The target is acyl carrier protein from Bacteroidota.

Target sequence: MENIKTDLINILKKYTLAKDVWKNFNENSSIISDLKINSARIVDIVIDLEEKYDIEITDEELEKLTCFKDIVKLIDSKIN

Starting minibinder sequence: MSEEEIERLLRRRARLFIGIYNIPKRFARENGLSKEERRELKRELREIIEEGALTDEEFIEIVRSQ

Predicted complex (target, then binder):
């Protein structure tokens, strides 16, 4: 769980332009609205996660994800 | 546009780009492409997105001008 959180943060940091967004970061932070990640680059995060964990994330699973905590839960469910 | 409307719009945009990624993903599955071949297709898509995607601000401005 904690390793997943650390790995996800490192991936997200590759796509954040203004690093100040991390000062207010919490588990409920929205990837787009709070972390200000370009909505067109969310697919890159998905690809990074699928490669990192050797998993496949479905469209249905992605439709329900908006915040950091939900992504961590999804990854955890797929590897454990 | 309200902040809520903007967030919904941008989440739909994110799903569009994920949906576009599903085309090469399904192609690879249907044609039995190797892991290396699948990585190459993913890399090509990422390069296209990185070079061509508008910022969220640019995208919102286009929608507002409609």
């Amino acid at each position: 769980m904690e390793n997943i959180k650390t790995d996800l943060i490192n991936i997200l940091k590759k796509y954040t332009l203004a690093k100040d967004v991390w000062k207010n970061f919490n588990e409920n932070s929205s990837i787009i609205s709070d972390l200000k990640i370009n909505s067109a680059r969310i697919v890159d995060i998905v690809i990074d996660l699928e490669e990192k964990y050797d998993i496949e994330i479905t469209d249905e699973e992605l439709e329900k994800l908006t915040c950091f905590k939900d992504i961590v839960k999804l990854i955890d469910s797929k590897i454990n | 546009m309200s902040e809520e409307e903007i967030e919904r719009l941008l989440r739909r945009r994110a799903r569009l780009f994920i949906g576009i990624y599903n085309i090469p993903k399904r192609f690879a599955r249907e044609n039995g492409l190797s892991k290396e071949e699948r990585r190459e297709l993913k890399r090509e898509l990422r390069e296209i997105i990185e070079e061509g995607a508008l910022t969220d601000e640019e995208f919102i401005e286009i929608v507002r001008s409609q």

All structures and effects described here come from a prediction model, and real binding may differ.

Q: What does R11E+K25Q+E50K+T55S do to the starting binder?

A: This mutant is predicted to bind worse. Originally, the binder's Arg11 rests on the target's Thr66, and its Lys25 forms salt bridges with the target's Glu50 and Glu56. Both mutations remove positive charge facing an acidic protein, which may hurt, but the mutant's placement is too uncertain to single out a cause.

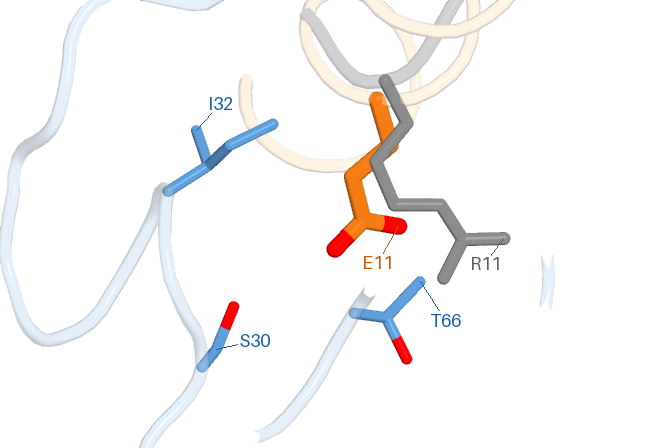
R11E near the target's Ser30, Ile32 and Thr66, with the old side chain gray, the new one orange and target residues blue. Each close-up shows one of several predicted models, with close polar atoms joined by dashes; the text follows the consensus of the predictions, so the two can differ.

Q: How does F17I+L54Q fare on the starting design?

A: Computed binding goes down, and the model cannot place the binder reliably. In the first helix, Phe17 covers the target's Ala40 and Val43, a patch that the smaller isoleucine may fill less well. The binder's Leu54 hydrogen-bonds to the target's Asn38 through its backbone, which glutamine could also do.

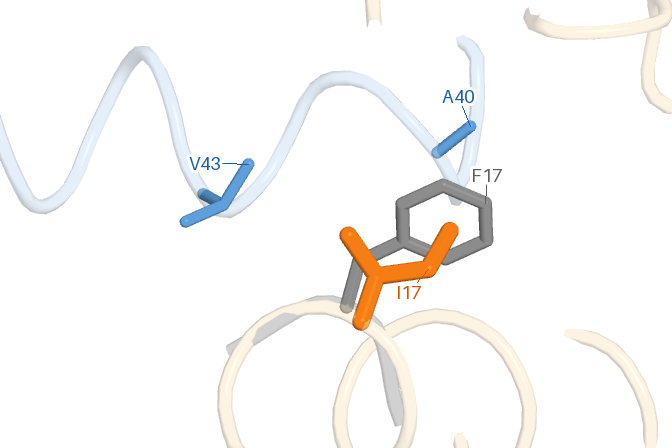
F17I beside the target's Ala40 and Val43.

Q: What about L10N+I18Y?

A: The modelled interaction gets much weaker, with no dependable binding geometry. The binder's Leu10 normally lies against the target's Ile32 and Ser39, and its Ile18 nestles among Val43, Val46 and Leu62. Polar asparagine at one hydrophobic contact, or a bulky ring at the other, could spoil the fit.

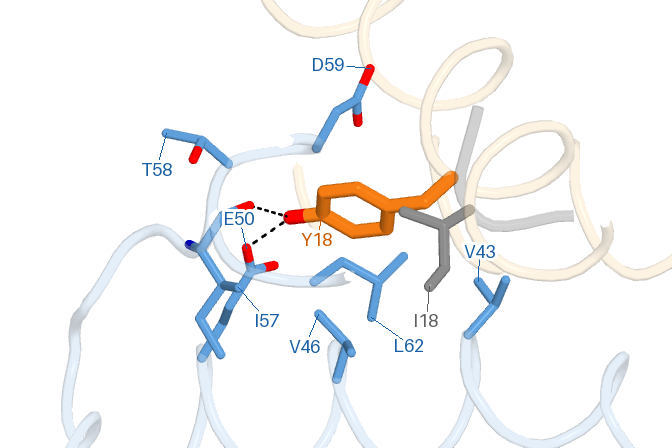
I18Y with target residues including Val43, Val46 and Leu62.

Q: What happens with N22Q+T55G+D56Q?

A: Computed binding is about the same, so the starting design stays. The binder's Gln22 keeps the hydrogen bond that asparagine made to the target's Asp59. At the start of the third helix, Gln56 still bonds to the target's Ser39 and adds the backbone of Ile37. These polar replacements seem to do much the same jobs.

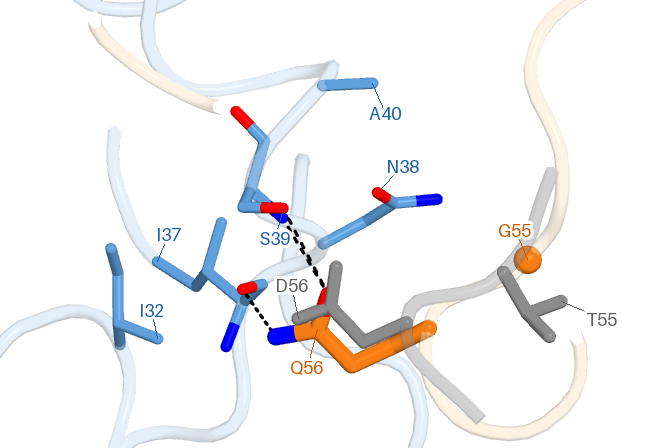
D56Q and T55G near the target's Ile37, Asn38 and Ser39.

Q: Where does Y21F+K25R+E50F lead?

A: It is predicted to bind worse. The binder's Phe21 still touches the target's Val43 and Ile47, but lacks the hydroxyl that bonded to Glu50. Its Arg25 pairs with that glutamate while losing the target's Glu56. The binder's new Phe50 spreads over the target's Arg41, Val43 and Asp44, apparently without making up for the losses.

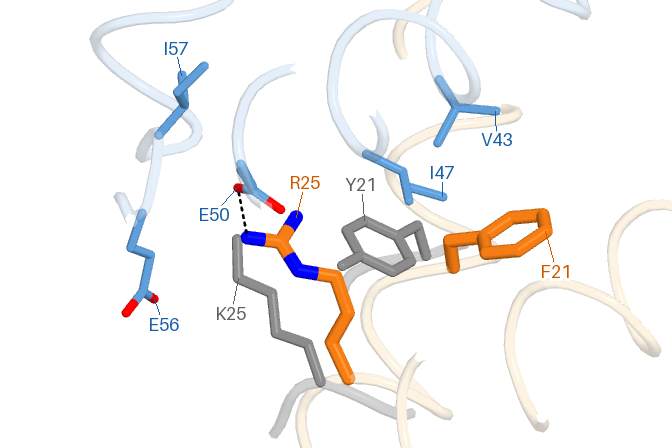
K25R and Y21F near the target's Val43, Ile47, Glu50 and Glu56.

Q: And R11N+K25R+R26I+R46S?

A: Computed binding drops sharply, and the binder's position becomes uncertain. Of the arginines removed, Arg46 on the second helix is the most connected: it hydrogen-bonds to the target's Tyr15, lies along Ile47 and forms salt bridges with Asp44 and Asp48. Serine is too short and uncharged to replace it, making this a likely culprit.

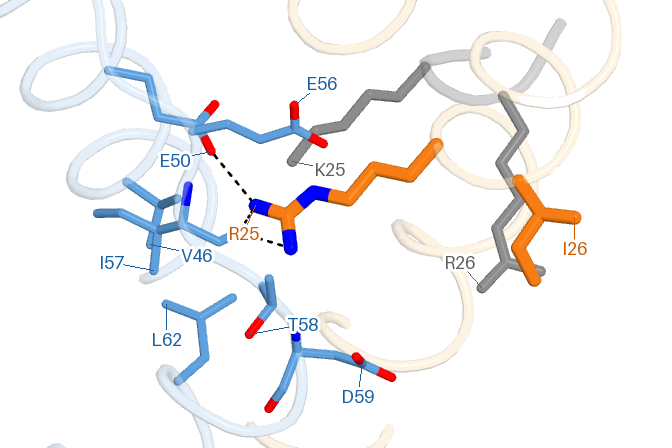
K25R and R26I near the target's Glu50, Glu56 and Asp59.

Q: What comes of E7K+E50R+L54G+T55S?

A: The modelled interaction gets stronger, and this becomes the best design so far. The binder's Lys7 settles against the target's Ser33, which glutamate only grazed. Its Gly54 keeps the backbone bond to the target's Asn38, while its Arg50 loses glutamate's contact with the target's Arg41. These contacts explain little, though swapping acidic residues for basic ones may suit the negatively charged target.

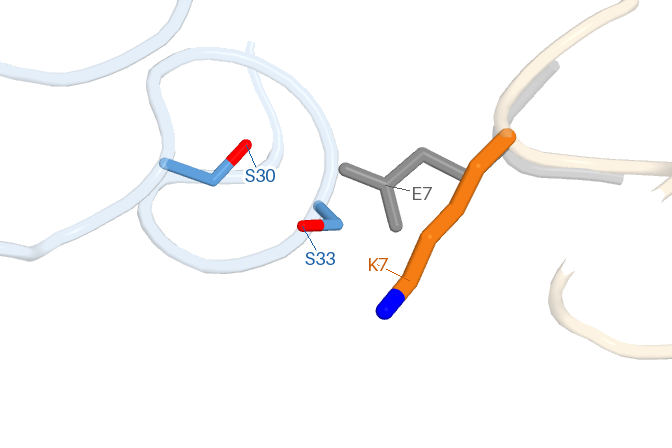
E7K beside the target's Ser30 and Ser33.

Q: Building on that design, what does L10V+N22I do?

A: It is predicted to bind much worse, with no reliable placement. Valine shortens the binder side chain that reaches the target's Ile32, and isoleucine cannot make Asn22's hydrogen bond to the target's Asp59. This pair alone cannot tell us which matters more.

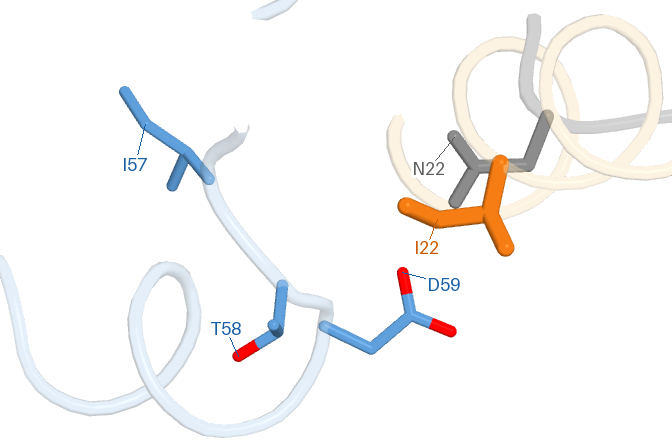
N22I near the target's Ile57, Thr58 and Asp59.

Q: How about R11Y+F17M?

A: Computed binding hardly moves, and the mutant is not kept. Where Arg11 only brushed the target, tyrosine lies against Ile32 and Thr66 and hydrogen-bonds to Ser30 and the Thr66 backbone. The binder's Met17 keeps the target's Ala40 but loses Val43. Gains and losses may cancel.

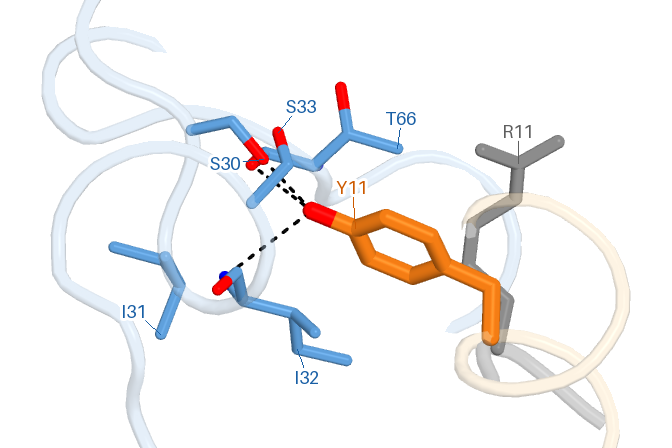
R11Y with target residues including Ser30, Ile32 and Thr66.

Q: What is the effect of K42V+R46N?

A: The modelled interaction gets far weaker, and no clear complex emerges. The binder's Lys42 only skims the target's Ile47 and Glu51, so suspicion falls on losing Arg46. Like serine, asparagine lacks the reach and charge to pair with the target's Asp44 and Asp48.

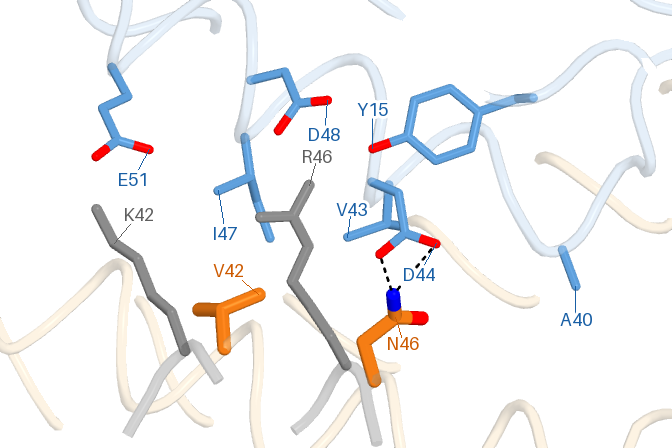
R46N and K42V near the target's Tyr15, Asp44, Ile47, Asp48 and Glu51.

Q: What does R15M+N22I+K25R bring?

A: Computed binding goes up a great deal, making this the best design so far. The binder's Arg15 scarcely met the target's Glu63, whereas methionine lies across Asp59, Leu62 and Glu63. Its Ile22 trades a hydrogen bond for close contact with the target's Asp59. Its Arg25 bridges the target's Glu50 and Glu56 and bonds to the backbone of Ile57.

N22I and K25R each appeared in poorer mutants, so their value may depend on their partners. The earlier drop with L10V+N22I now points more toward Val10.

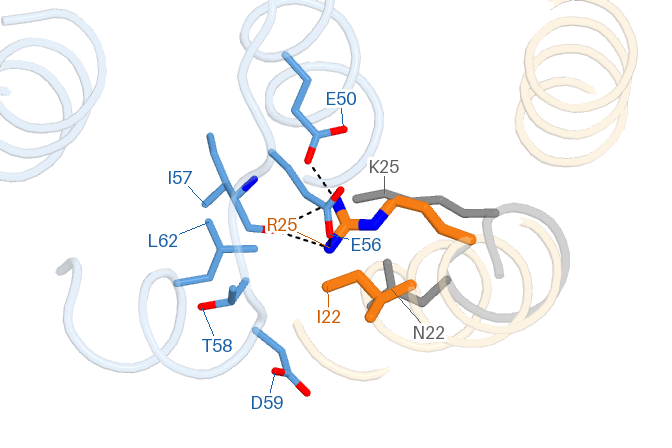
K25R and N22I near the target's Glu50, Glu56, Ile57 and Asp59.

Q: From this new design, how does A14Q+I18M do?

A: It is predicted to bind much worse. The binder's Gln14 adds the target's Ile32 to alanine's contacts with Ser39 and Ile42, and its Met18 adds Ile42 to Val43 and Leu62. Meanwhile, the binder's Lys7, Arg11 and Arg13 lose contacts. Longer side chains in this snug region may push the helix out of position.

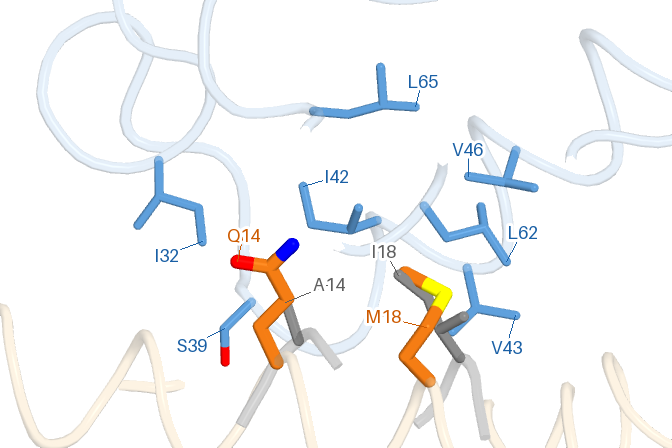
I18M and A14Q near the target's Ile32, Ser39, Ile42, Val43 and Leu62.

Q: What follows from R11E+R25Q?

A: Computed binding falls steeply. The binder's Arg11 had been bonding to the backbone of the target's Glu63 and Leu65, and glutamate turns to Ser30, Ser33 and Ile32 instead. Its Gln25 makes no lasting contact, giving up the salt bridges to the target's Glu50 and Glu56. Making the binder more negative against an acidic surface is a plausible cause.

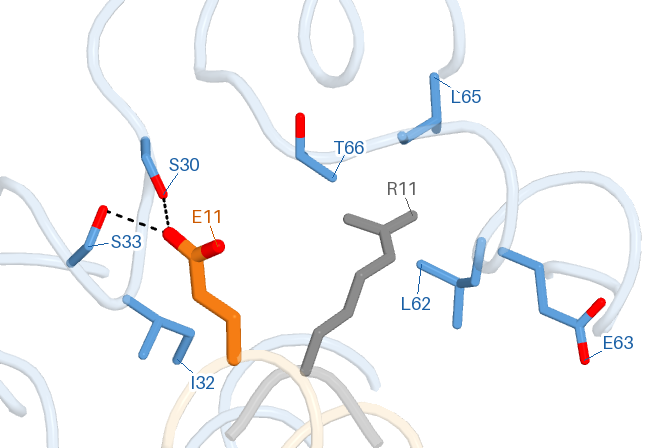
R11E with target residues including Ser30, Ser33, Glu63 and Leu65.

Q: How does M15N+F17Y compare?

A: The modelled interaction is essentially unchanged, and the best design so far stays. The binder's Asn15 only grazes the target's Leu62, giving up methionine's broad contact, while its Tyr17 covers the target's Ala40 and Val43. Either the two offset each other or Met15 is not essential.

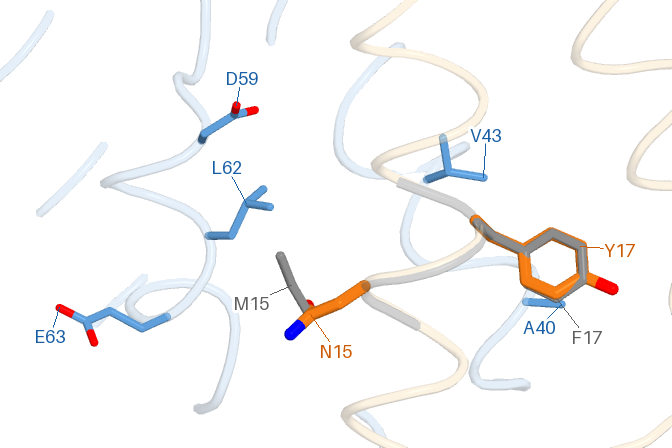
M15N and F17Y near the target's Ala40, Val43, Leu62 and Glu63.

Q: What about K7E+Y21F+R25I+G54S?

A: It is predicted to bind about as well, and is not carried forward. The binder's Glu7 and Phe21 loosen their contacts, and its Ile25 touches the target's Ile47 instead of forming salt bridges. However, the binder's neighbouring Arg26 takes up the target's Glu50 and Glu56. That substitution may explain why losing Arg25 is tolerated here.

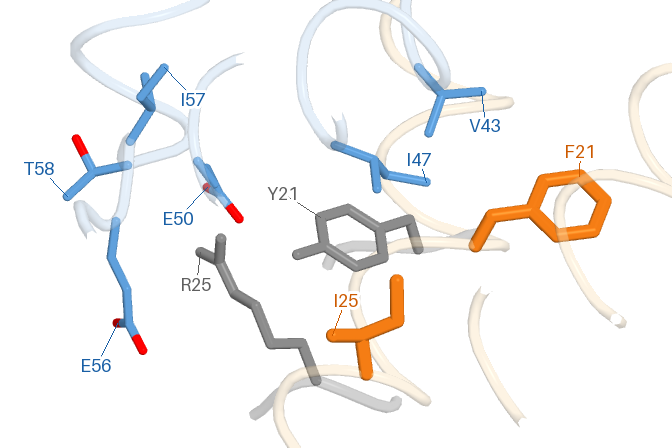
R25I and Y21F near the target's Val43, Ile47, Glu50 and Glu56.

Q: What happens with P24V+E47R?

A: Computed binding goes up, and this is now the best design so far. Neither binder position touches the target steadily before or after, so direct contacts don't explain it. Removing a proline may steady the first helix, and replacing glutamate with arginine on the second may improve the overall charge match.

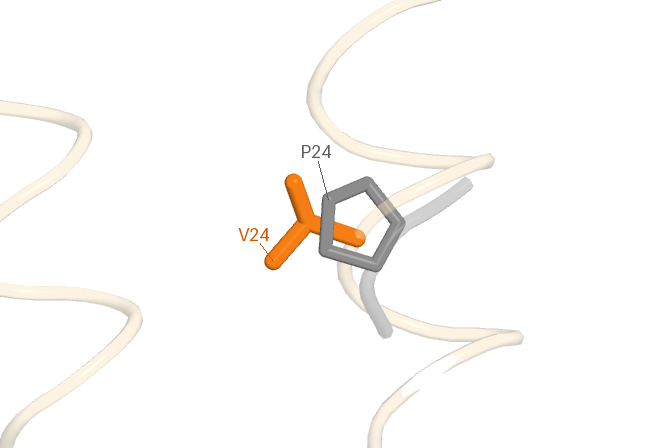
P24V, with no target residue close enough to be drawn.

Q: Added to that design, what does R13N+F17Y+R46K do?

A: The modelled interaction gets weaker. The binder's Asn13 keeps a hydrogen bond to the target's Ser39 but loses Asn38, and its Tyr17 loses the target's Val43. Its Lys46 still pairs with the target's Asp48, but gives up the Asp44 salt bridge and the bond to Tyr15. Arginine's broad, branched tip may matter here as well as its charge.

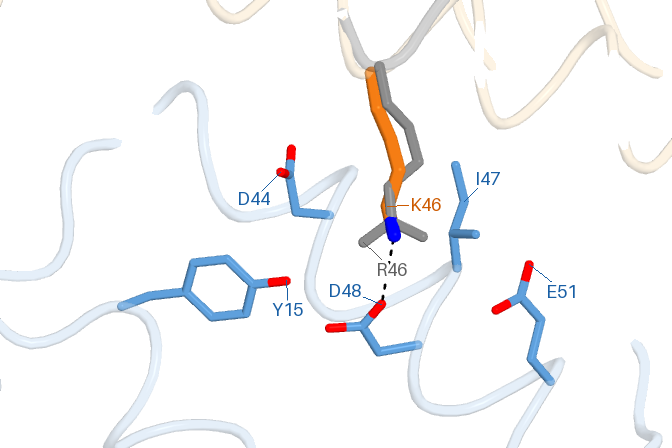
R46K near the target's Tyr15, Asp44, Ile47 and Asp48.

Q: And I20L+R43H?

A: Computed binding stays level, so the mutant is not adopted. Neither binder position has a lasting target contact in either form, and the shifts elsewhere seem to balance out.

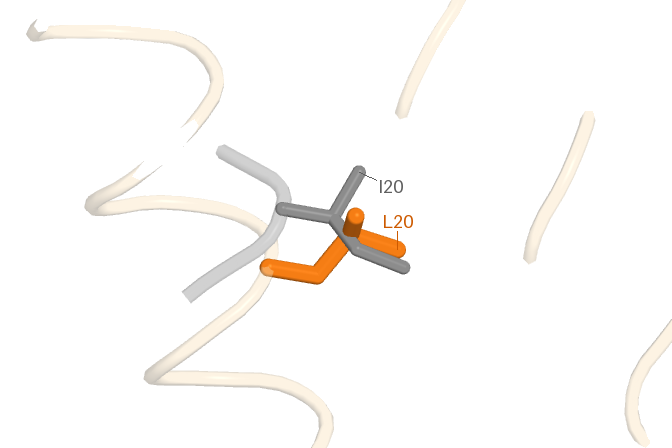
I20L, with no target residue near enough to be shown.

The best design overall carries E7K+R15M+N22I+P24V+K25R+E47R+E50R+L54G+T55S and is predicted to bind much better than the starting one.

Final sequence: MSEEEIKRLLRRRAMLFIGIYIIVRRFARENGLSKEERRELKRELRRIIREGAGSDEEFIEIVRSQ

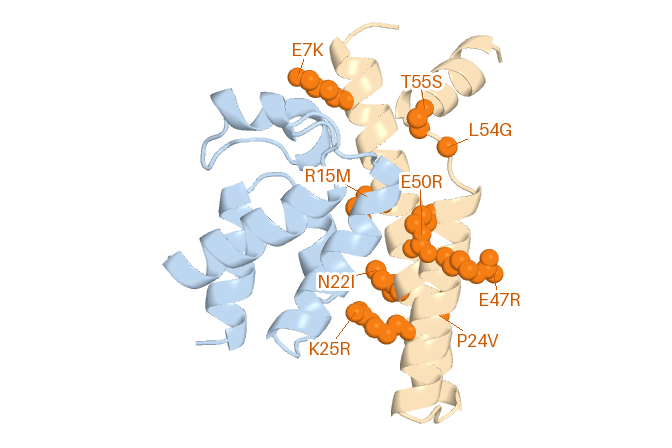
The whole final complex, with the target pale blue, the binder pale orange and side chains that differ from the start as orange spheres.

So what does this target want from a binder? The predictions favor a closely fitted hydrophobic face on the first helix: leucine at 10 against the target's Ile32, small alanine at 14 against Ser39 and Ile42, and isoleucine at 18 against Val43 and Leu62. An aromatic ring at 17 suits the target's Ala40 and Val43, and tyrosine at 21 covers Val43 and Ile47 while bonding to Glu50. The binder's Met15 and Ile22 extend this face, though position 15 appears forgiving.

Around that core, they favor long, positive side chains. The binder's Arg46 engages the target's Tyr15, Asp44 and Asp48, and every mutant replacing it has weaker computed binding. Its Arg25, backed by Arg26 and Arg29, serves the target's Glu50, Glu56 and Asp59. Hydrogen bonds from the binder's Arg13, Asp56 and the backbone at 54 hold the target's Asn38 and Ser39.

The predictions argue against shortening Leu10, enlarging Ala14 and Ile18, replacing Arg46, or combining an acidic residue at 11 with loss of charge at 25. Since the mutations were all made in groups, each position's individual role remains an inference.